Mutating a nanobody against the small subunit of nitrite reductase

The target is the small subunit of nitrite reductase [NAD(P)H] from Gammaproteobacteria, and the binder is a 119-residue nanobody. All structures and outcomes here are computed predictions, not experimental results.

Target sequence: MTTTTNKAWRTICKATELVKDSGISALIANSAGEDEQIAIFHIPNSEEKIYAVGNYDPIGQANVLYRGLVGCIDDEPVVSSPLYKQHYSLKTGRCLQEDQTIAVYDIRIENEQVQLFY

Starting design: EVQLVESGGGLVKPGGSLRLSCAASGFTVGYGNDFWFRQAPGKEREFVSAIRLVGSTYYADSVKGRFTISRDNAKNSLYLQMNSLRAEDTAVYYCVTQDYRRGRAYNYWGQGTLVTVSS

Predicted complex (target, then binder):
Amino acid sequence: MTTTTNKAWRTICKATELVKDSGISALIANSAGEDEQIAIFHIPNSEEKIYAVGNYDPIGQANVLYRGLVGCIDDEPVVSSPLYKQHYSLKTGRCLQEDQTIAVYDIRIENEQVQLFY
Amino acid sequence: EVQLVESGGGLVKPGGSLRLSCAASGFTVGYGNDFWFRQAPGKEREFVSAIRLVGSTYYADSVKGRFTISRDNAKNSLYLQMNSLRAEDTAVYYCVTQDYRRGRAYNYWGQGTLVTVSS
Repeated sequence: MTTTTNKAWRTICKATELVKDSGISALIANSAGEDEQIAIFHIPNSEEKIYAVGNYDPIGQANVLYRGLVGCIDDEPVVSSPLYKQHYSLKTGRCLQEDQTIAVYDIRIENEQVQLFY
Repeated sequence: EVQLVESGGGLVKPGGSLRLSCAASGFTVGYGNDFWFRQAPGKEREFVSAIRLVGSTYYADSVKGRFTISRDNAKNSLYLQMNSLRAEDTAVYYCVTQDYRRGRAYNYWGQGTLVTVSS
């Protein structure tokens, strides 16, 4: 039987490593074995509470989004790039000002573990 | 070569329904978010809907309750069910799929399908 890439919930870190209303970075290996940098934001007062996006800012052309400021614009949770102040939706990855998008990953806290679906 | 081909657009009266389809080739949907965007005449493109790999869905406020995004990974296709259409829904609708490589999200856009909502 030939099995290709299996997507699954995978543990990234312990929930105790999250920083309230701030970002942390993590590295994941995609199905091709290449590294992808992600940013994880814990926003306890938001609807989904935890969010994961790509760490690469396509406008700033650098892996910096984990250092961005989290906020809320029109009830949408966003991260603002530390380089150019663009706002990216933490739910969808769309930039609110331009036609750019960033990756958004499914993430959860299960049994005190932070898990990403990839 | 990645291709996204939208279909299902057309002319419909207010209150009517349309189902848009987006067939992908040269690329497998479901590696990231998949989207519908639209562009009305004289306006900038705007977000309509998104679906994540695990199936969570998101909608612009203007379409919530009327539009439903779905994905069929076996058919490598994305869909948008549009109910209770209004004149302001008139636009070219684009499907967008993402490829995540080397820390970047790369958007692939279809050519669009026109939806006209008119009496």

Numbering is sequential along each chain and follows no antibody scheme. The starting design sits mostly on target loops. Its Asn33, Phe35, Phe47, Ala50 and Tyr58 gather around target Thr92. CDR2 also meets the target's acidic Glu48 and Asp106 and its aromatic Phe117, while CDR3 lies along target Thr101 to Tyr105 and reaches Glu34 and Tyr56. Each mutant is made from the best design so far, the incumbent, and compared with it.

1. The mutation p.Ala105Leu enlarges a CDR3 residue that rests against target Ile102 and Ala103. With the incumbent as the baseline, it lowers predicted affinity and is dropped. The mutant has no reliable pose, but leucine may be too bulky here.

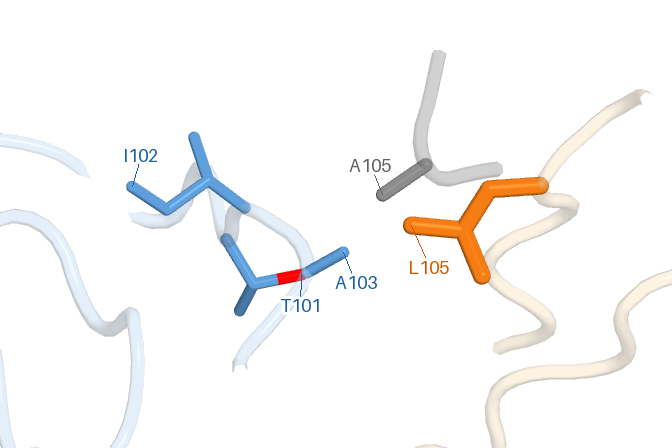
The mutation p.Ala105Leu, with the old side chain gray, the new one orange, and target Thr101, Ile102 and Ala103 blue. Each close-up shows one of several predicted models, with close polar atoms joined by dashes; the description keeps to bonds found in a majority of the models.

2. In CDR2, p.Arg52Tyr replaces an arginine that forms salt bridges with target Glu48 and Asp106, hydrogen-bonds to the Lys91 backbone and lies against Val104. The predicted effect on binding is strongly detrimental, so arginine stays. No dependable pose emerges, plausibly because a neutral ring cannot pair with the two carboxylates.

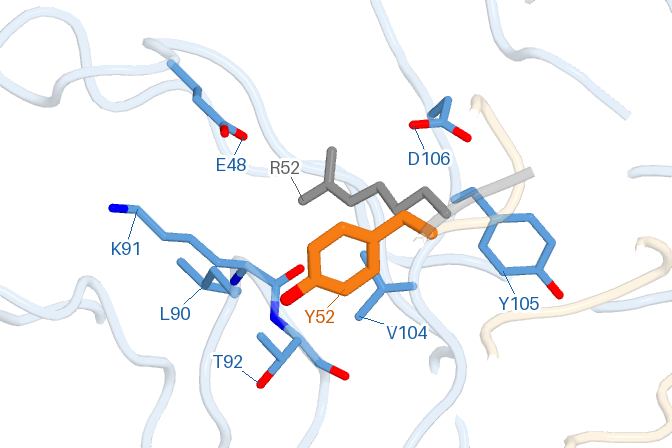
The p.Arg52Tyr mutant overlaid on the incumbent's pose, with target Glu48, Lys91 and Asp106.

3. This mutant combines p.Gly30Glu, at a CDR1 glycine that grazes target Lys7, with p.Arg52Ser, at the arginine bridging target Glu48 and Asp106. When the pair is modeled, the complex is greatly destabilized, and neither is kept. The pose is uncertain. Lost salt bridges are a likely cause, though the two mutations cannot be judged separately.

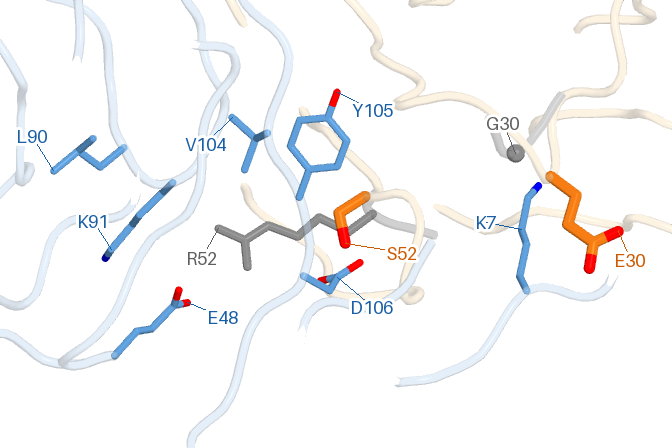
The p.Gly30Glu and p.Arg52Ser mutant overlaid on the incumbent's pose, with target Lys7, Glu48 and Asp106.

4. In CDR1, p.Asn33Glu alters a residue that hydrogen-bonds to the backbone of target Thr92. If the binder takes it on, engagement is predicted to be severely impaired, so the incumbent stands. The new contacts cannot be read reliably, but a longer, charged side chain may be hard to accommodate here.

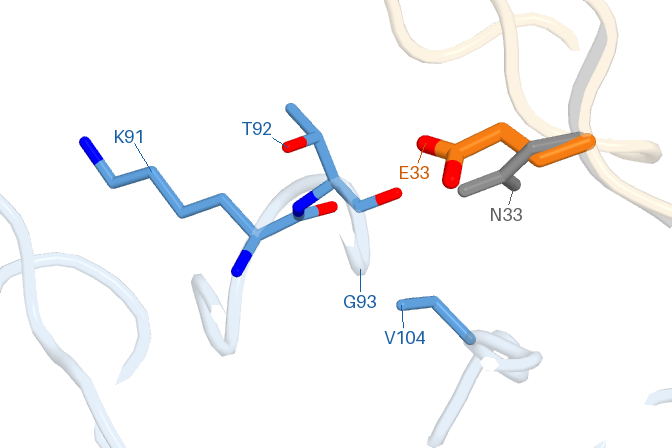
The p.Asn33Glu mutant overlaid on the incumbent's pose, with target Thr92 and Val104.

5. The mutation p.Arg52Glu reverses the charge of the residue paired with target Glu48 and Asp106. If we introduce it, we see far looser predicted binding and discard it. No convincing pose is found, and repulsion between the new acid and the target's acids is a reasonable explanation.

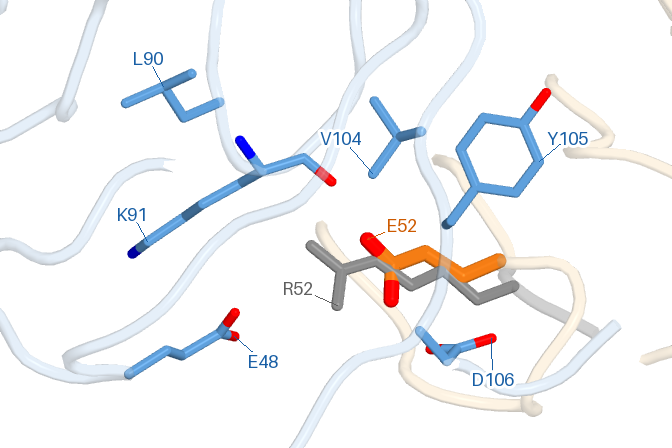
The p.Arg52Glu mutant overlaid on the incumbent's pose, with target Glu48 and Asp106.

6. Here p.Arg52Lys exchanges the bridging arginine for another cation, while p.Gly103Asp replaces a CDR3 glycine that brushes target Glu36 and Tyr56. Against the incumbent, the pair sharply lowers predicted affinity and is dropped. Without a trustworthy pose, either could be responsible: lysine lacks arginine's broad hydrogen-bonding group, and aspartate brings negative charge near target Glu36.

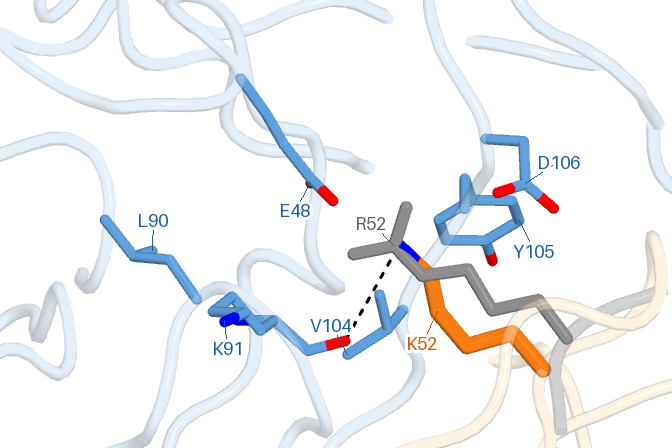
The mutation p.Arg52Lys, with target Glu48, Lys91 and Asp106.

7. In CDR2, p.Val54Ser changes a valine that touches target Asp106 and Phe117 and hydrogen-bonds to Asp106 through its own backbone. The predicted effect is about neutral, and valine stays. Serine keeps those contacts and adds a hydrogen bond to Asp106, while binder Gln98 and Tyr100 gain bonds elsewhere. The cost of stripping water from polar groups may offset these gains.

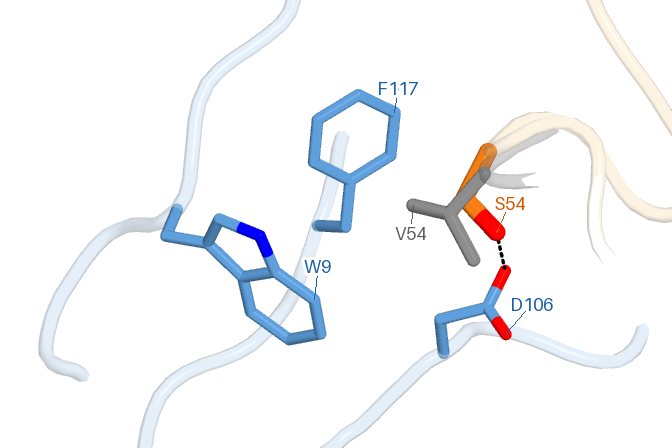
The mutation p.Val54Ser, with target Trp9, Asp106 and Phe117.

8. With p.Ala105Met, a long, flexible side chain replaces the methyl against target Ile102 and Ala103. When it is modeled, the complex is greatly destabilized, so alanine remains. The pose is unresolved, but the result suggests, as leucine did, that room is limited.

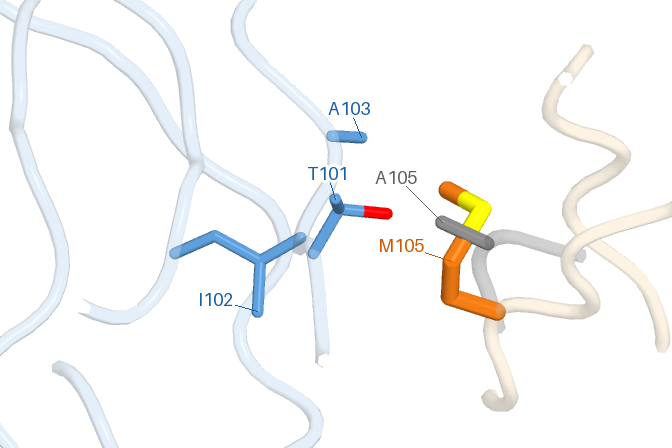
The mutation p.Ala105Met, with target Thr101, Ile102 and Ala103.

9. In CDR3, p.Asn107Leu replaces an amide that hydrogen-bonds to target Thr101. If the binder takes it on, engagement is expected to be roughly preserved, and the incumbent stands. Leucine leans on Thr101 and binder Gln98 gains a bond to the target's Ile102 backbone, while binder Ala50 and Ala105 lose contact with target Thr92 and Ala103, respectively. These exchanges may cancel out.

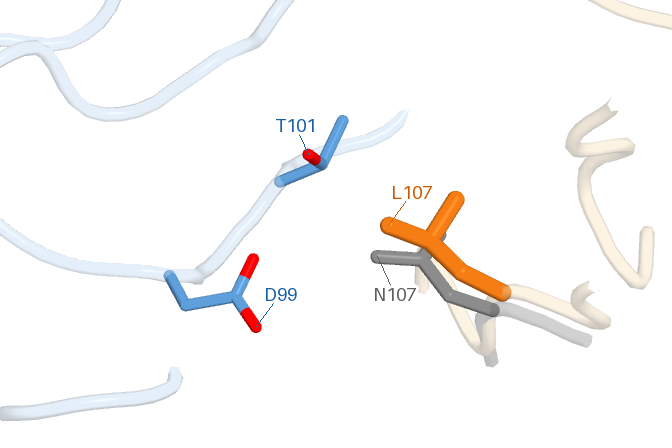
The mutation p.Asn107Leu, with target Asp99 and Thr101.

10. The mutation p.Arg102Gln neutralizes a CDR3 residue that forms a salt bridge with target Glu34. If we introduce it, we see far tighter predicted binding, and this mutant becomes the incumbent. Glutamine only skims target Glu34 to Gln37, the pose shifts, and binder Tyr31 gains contact with target Thr2. The local contacts do not explain so large a gain, which may come from the altered seating.

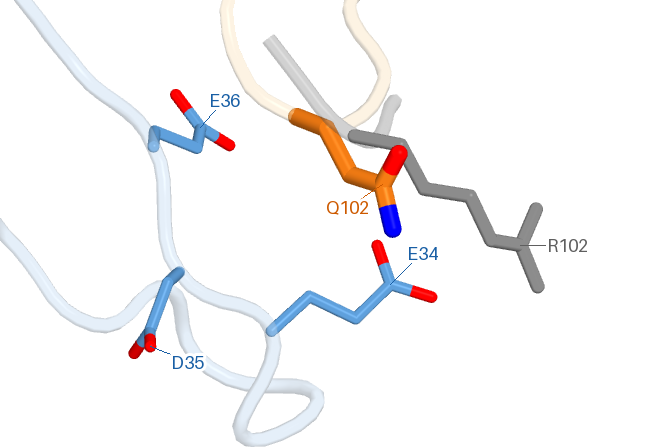
The mutation p.Arg102Gln, with target Glu34, Asp35 and Glu36.

11. With p.Asn107Pro, proline replaces the asparagine bonded to target Thr101. Relative to the new incumbent, it greatly lowers predicted affinity and is discarded. The mutant cannot be placed with confidence. Since leucine is tolerated without that bond, proline's constrained backbone and missing amide hydrogen are the likelier problem.

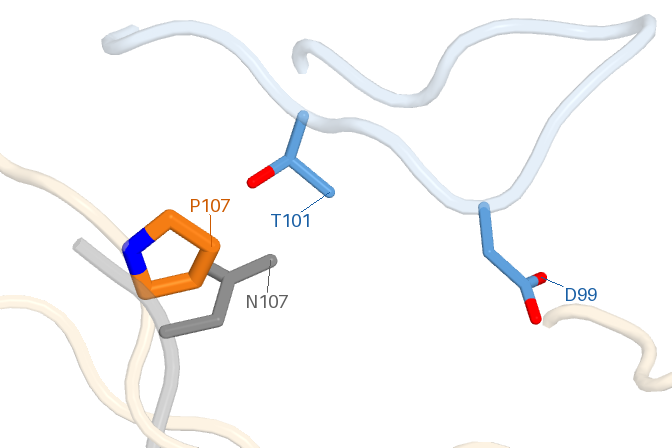
The mutation p.Asn107Pro, with target Asp99 and Thr101.

12. The mutation p.Asn33Val changes a residue that now only lightly touches target Thr92 and Val104. Its predicted effect on binding is favorable, and it joins p.Arg102Gln in the incumbent. Valine makes similarly faint contacts, and binder Arg52 loses some packing against target Asp106, so the contacts offer no clear explanation. A compact, nonpolar residue may suit this spot better than an amide or acid.

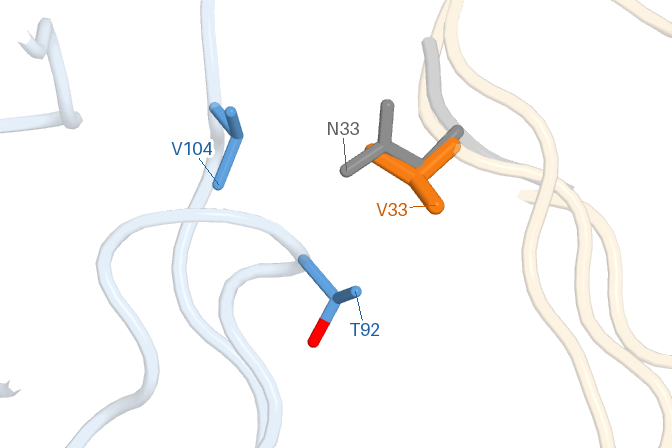
The mutation p.Asn33Val, with target Thr92 and Val104.

13. In CDR2, p.Tyr58Phe removes the hydroxyl from a tyrosine that hydrogen-bonds to target Glu48 and lies against Glu48, Lys91 and Thr92. When it is modeled, the complex is about as stable as before, and tyrosine is retained. Phenylalanine loses Glu48 but keeps Lys91 and Thr92, suggesting that the ring matters more than the hydroxyl.

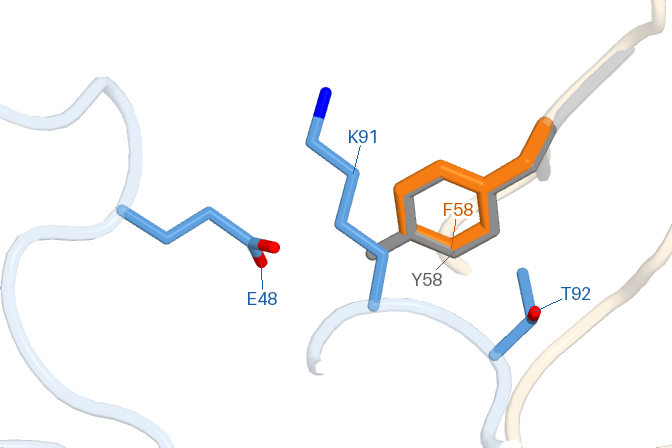
The mutation p.Tyr58Phe, with target Glu48, Lys91 and Thr92.

14. The mutation p.Arg52His shortens the residue that still links target Glu48, Asp106 and the Lys91 backbone. If the binder takes it on, engagement is predicted to be impaired, so arginine stays. Histidine hydrogen-bonds to Asp106 and the Lys91 backbone but forms neither salt bridge, which points to the value of charge and reach.

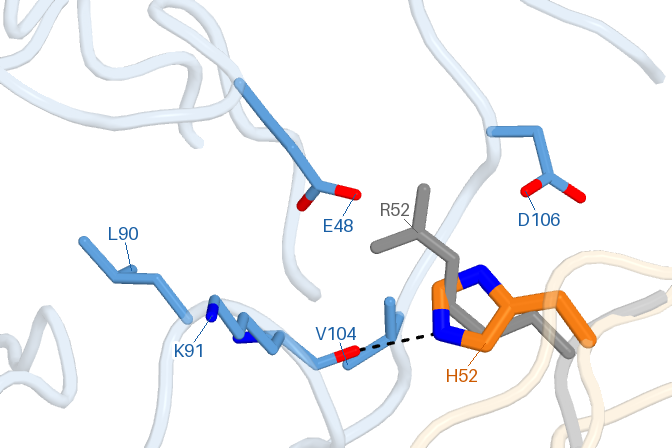
The mutation p.Arg52His, with target Glu48, Lys91 and Asp106.

15. This mutant pairs p.Tyr31Ser, at a residue whose backbone now bonds to target Lys7, with p.Val54Leu, at the valine against target Asp106 and Phe117. If we introduce both, we see tighter predicted binding and carry them forward. Binder Ser31 merely grazes Lys7, while Leu54 keeps valine's contacts and also reaches target Trp9. That added hydrophobic contact is a plausible reason, but neither mutation is tested alone.

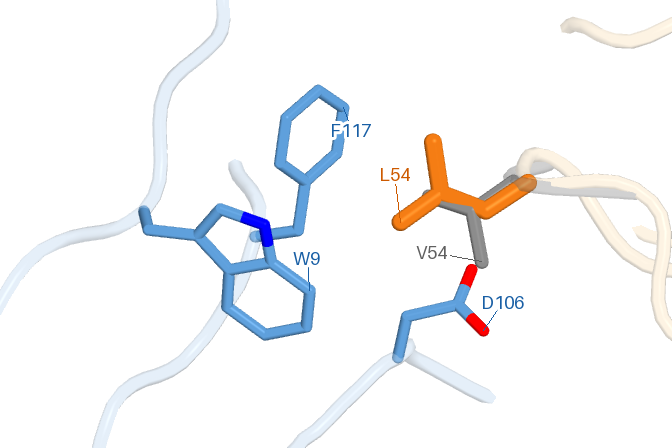
The mutation p.Val54Leu, with target Trp9, Asp106 and Phe117.

16. Now p.Ala105Leu is made in the updated incumbent, where alanine still rests on target Ile102 and Ala103. From this baseline, it lowers predicted affinity and is dropped. Leucine keeps those contacts, but despite some gains elsewhere, binder Tyr100 loses its bond to the target's Val104 backbone and its packing against Val104 and Tyr105. The extra bulk seems to displace this neighbor.

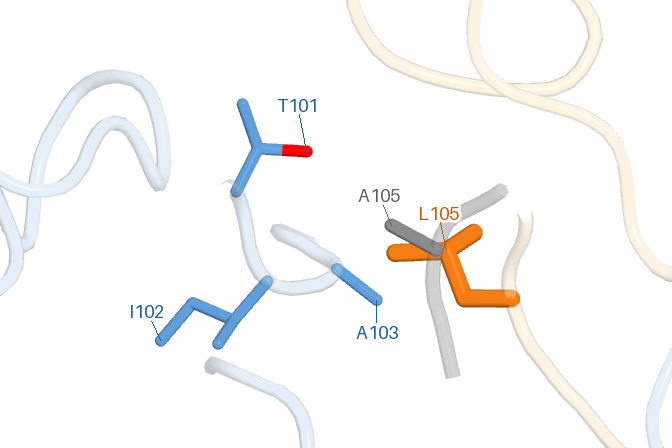
The mutation p.Ala105Leu, with target Thr101, Ile102 and Ala103.

17. Here p.Arg52Leu replaces the arginine bridging target Glu48 and Asp106, and p.Leu53Gln replaces a leucine against target Lys7 and Phe117. Their predicted effect is detrimental, and neither is kept. Binder Leu52 touches target Val104, and Gln53 bonds to that residue's backbone. The salt bridges and the old leucine's packing are gone, and either loss could contribute.

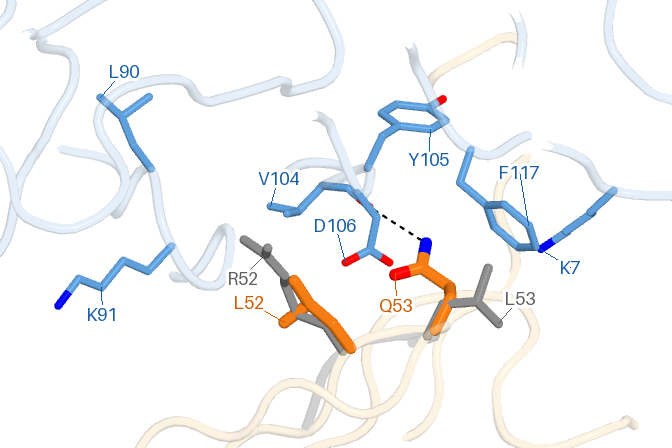
The mutations p.Arg52Leu and p.Leu53Gln, with target Lys7, Val104, Asp106 and Phe117.

The best design carries p.Tyr31Ser, p.Asn33Val, p.Val54Leu and p.Arg102Gln. It is predicted to bind far better than the starting design, and its interface is modeled with confidence.

Final design: EVQLVESGGGLVKPGGSLRLSCAASGFTVGSGVDFWFRQAPGKEREFVSAIRLLGSTYYADSVKGRFTISRDNAKNSLYLQMNSLRAEDTAVYYCVTQDYRQGRAYNYWGQGTLVTVSS

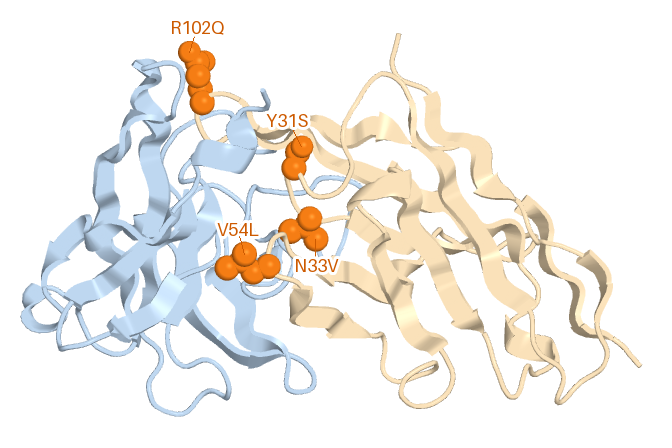
The whole final complex, with the target pale blue, the binder pale orange and the side chains that differ from the start as orange spheres.

Against this target, the predictions favor arginine at binder position 52, spanning target Glu48 and Asp106. Every mutant that replaces it fares worse, whether alone or with another mutation. Beside it, the best design uses leucines at 53 and 54 to cover target Phe117 and Trp9, although Leu54 is favored only as tested, together with binder Ser31. Binder Phe35, Ala50 and Tyr58 surround target Thr92, and phenylalanine serves about as well at 58. Framework Arg45 and Phe47 meet target Asp99 and Arg94, contacts that no mutant tests directly.

In CDR3, the predictions favor a small alanine at 105, which appears to leave binder Tyr100 room to lie along target Ala103 to Tyr105. They prefer glutamine to arginine at 102, despite the lost salt bridge, and accept asparagine or leucine at 107. In CDR1, they prefer compact, nonpolar valine at 33. The binder changes they argue against are glutamate at 33, bulk at 105, proline at 107 and giving up Arg52.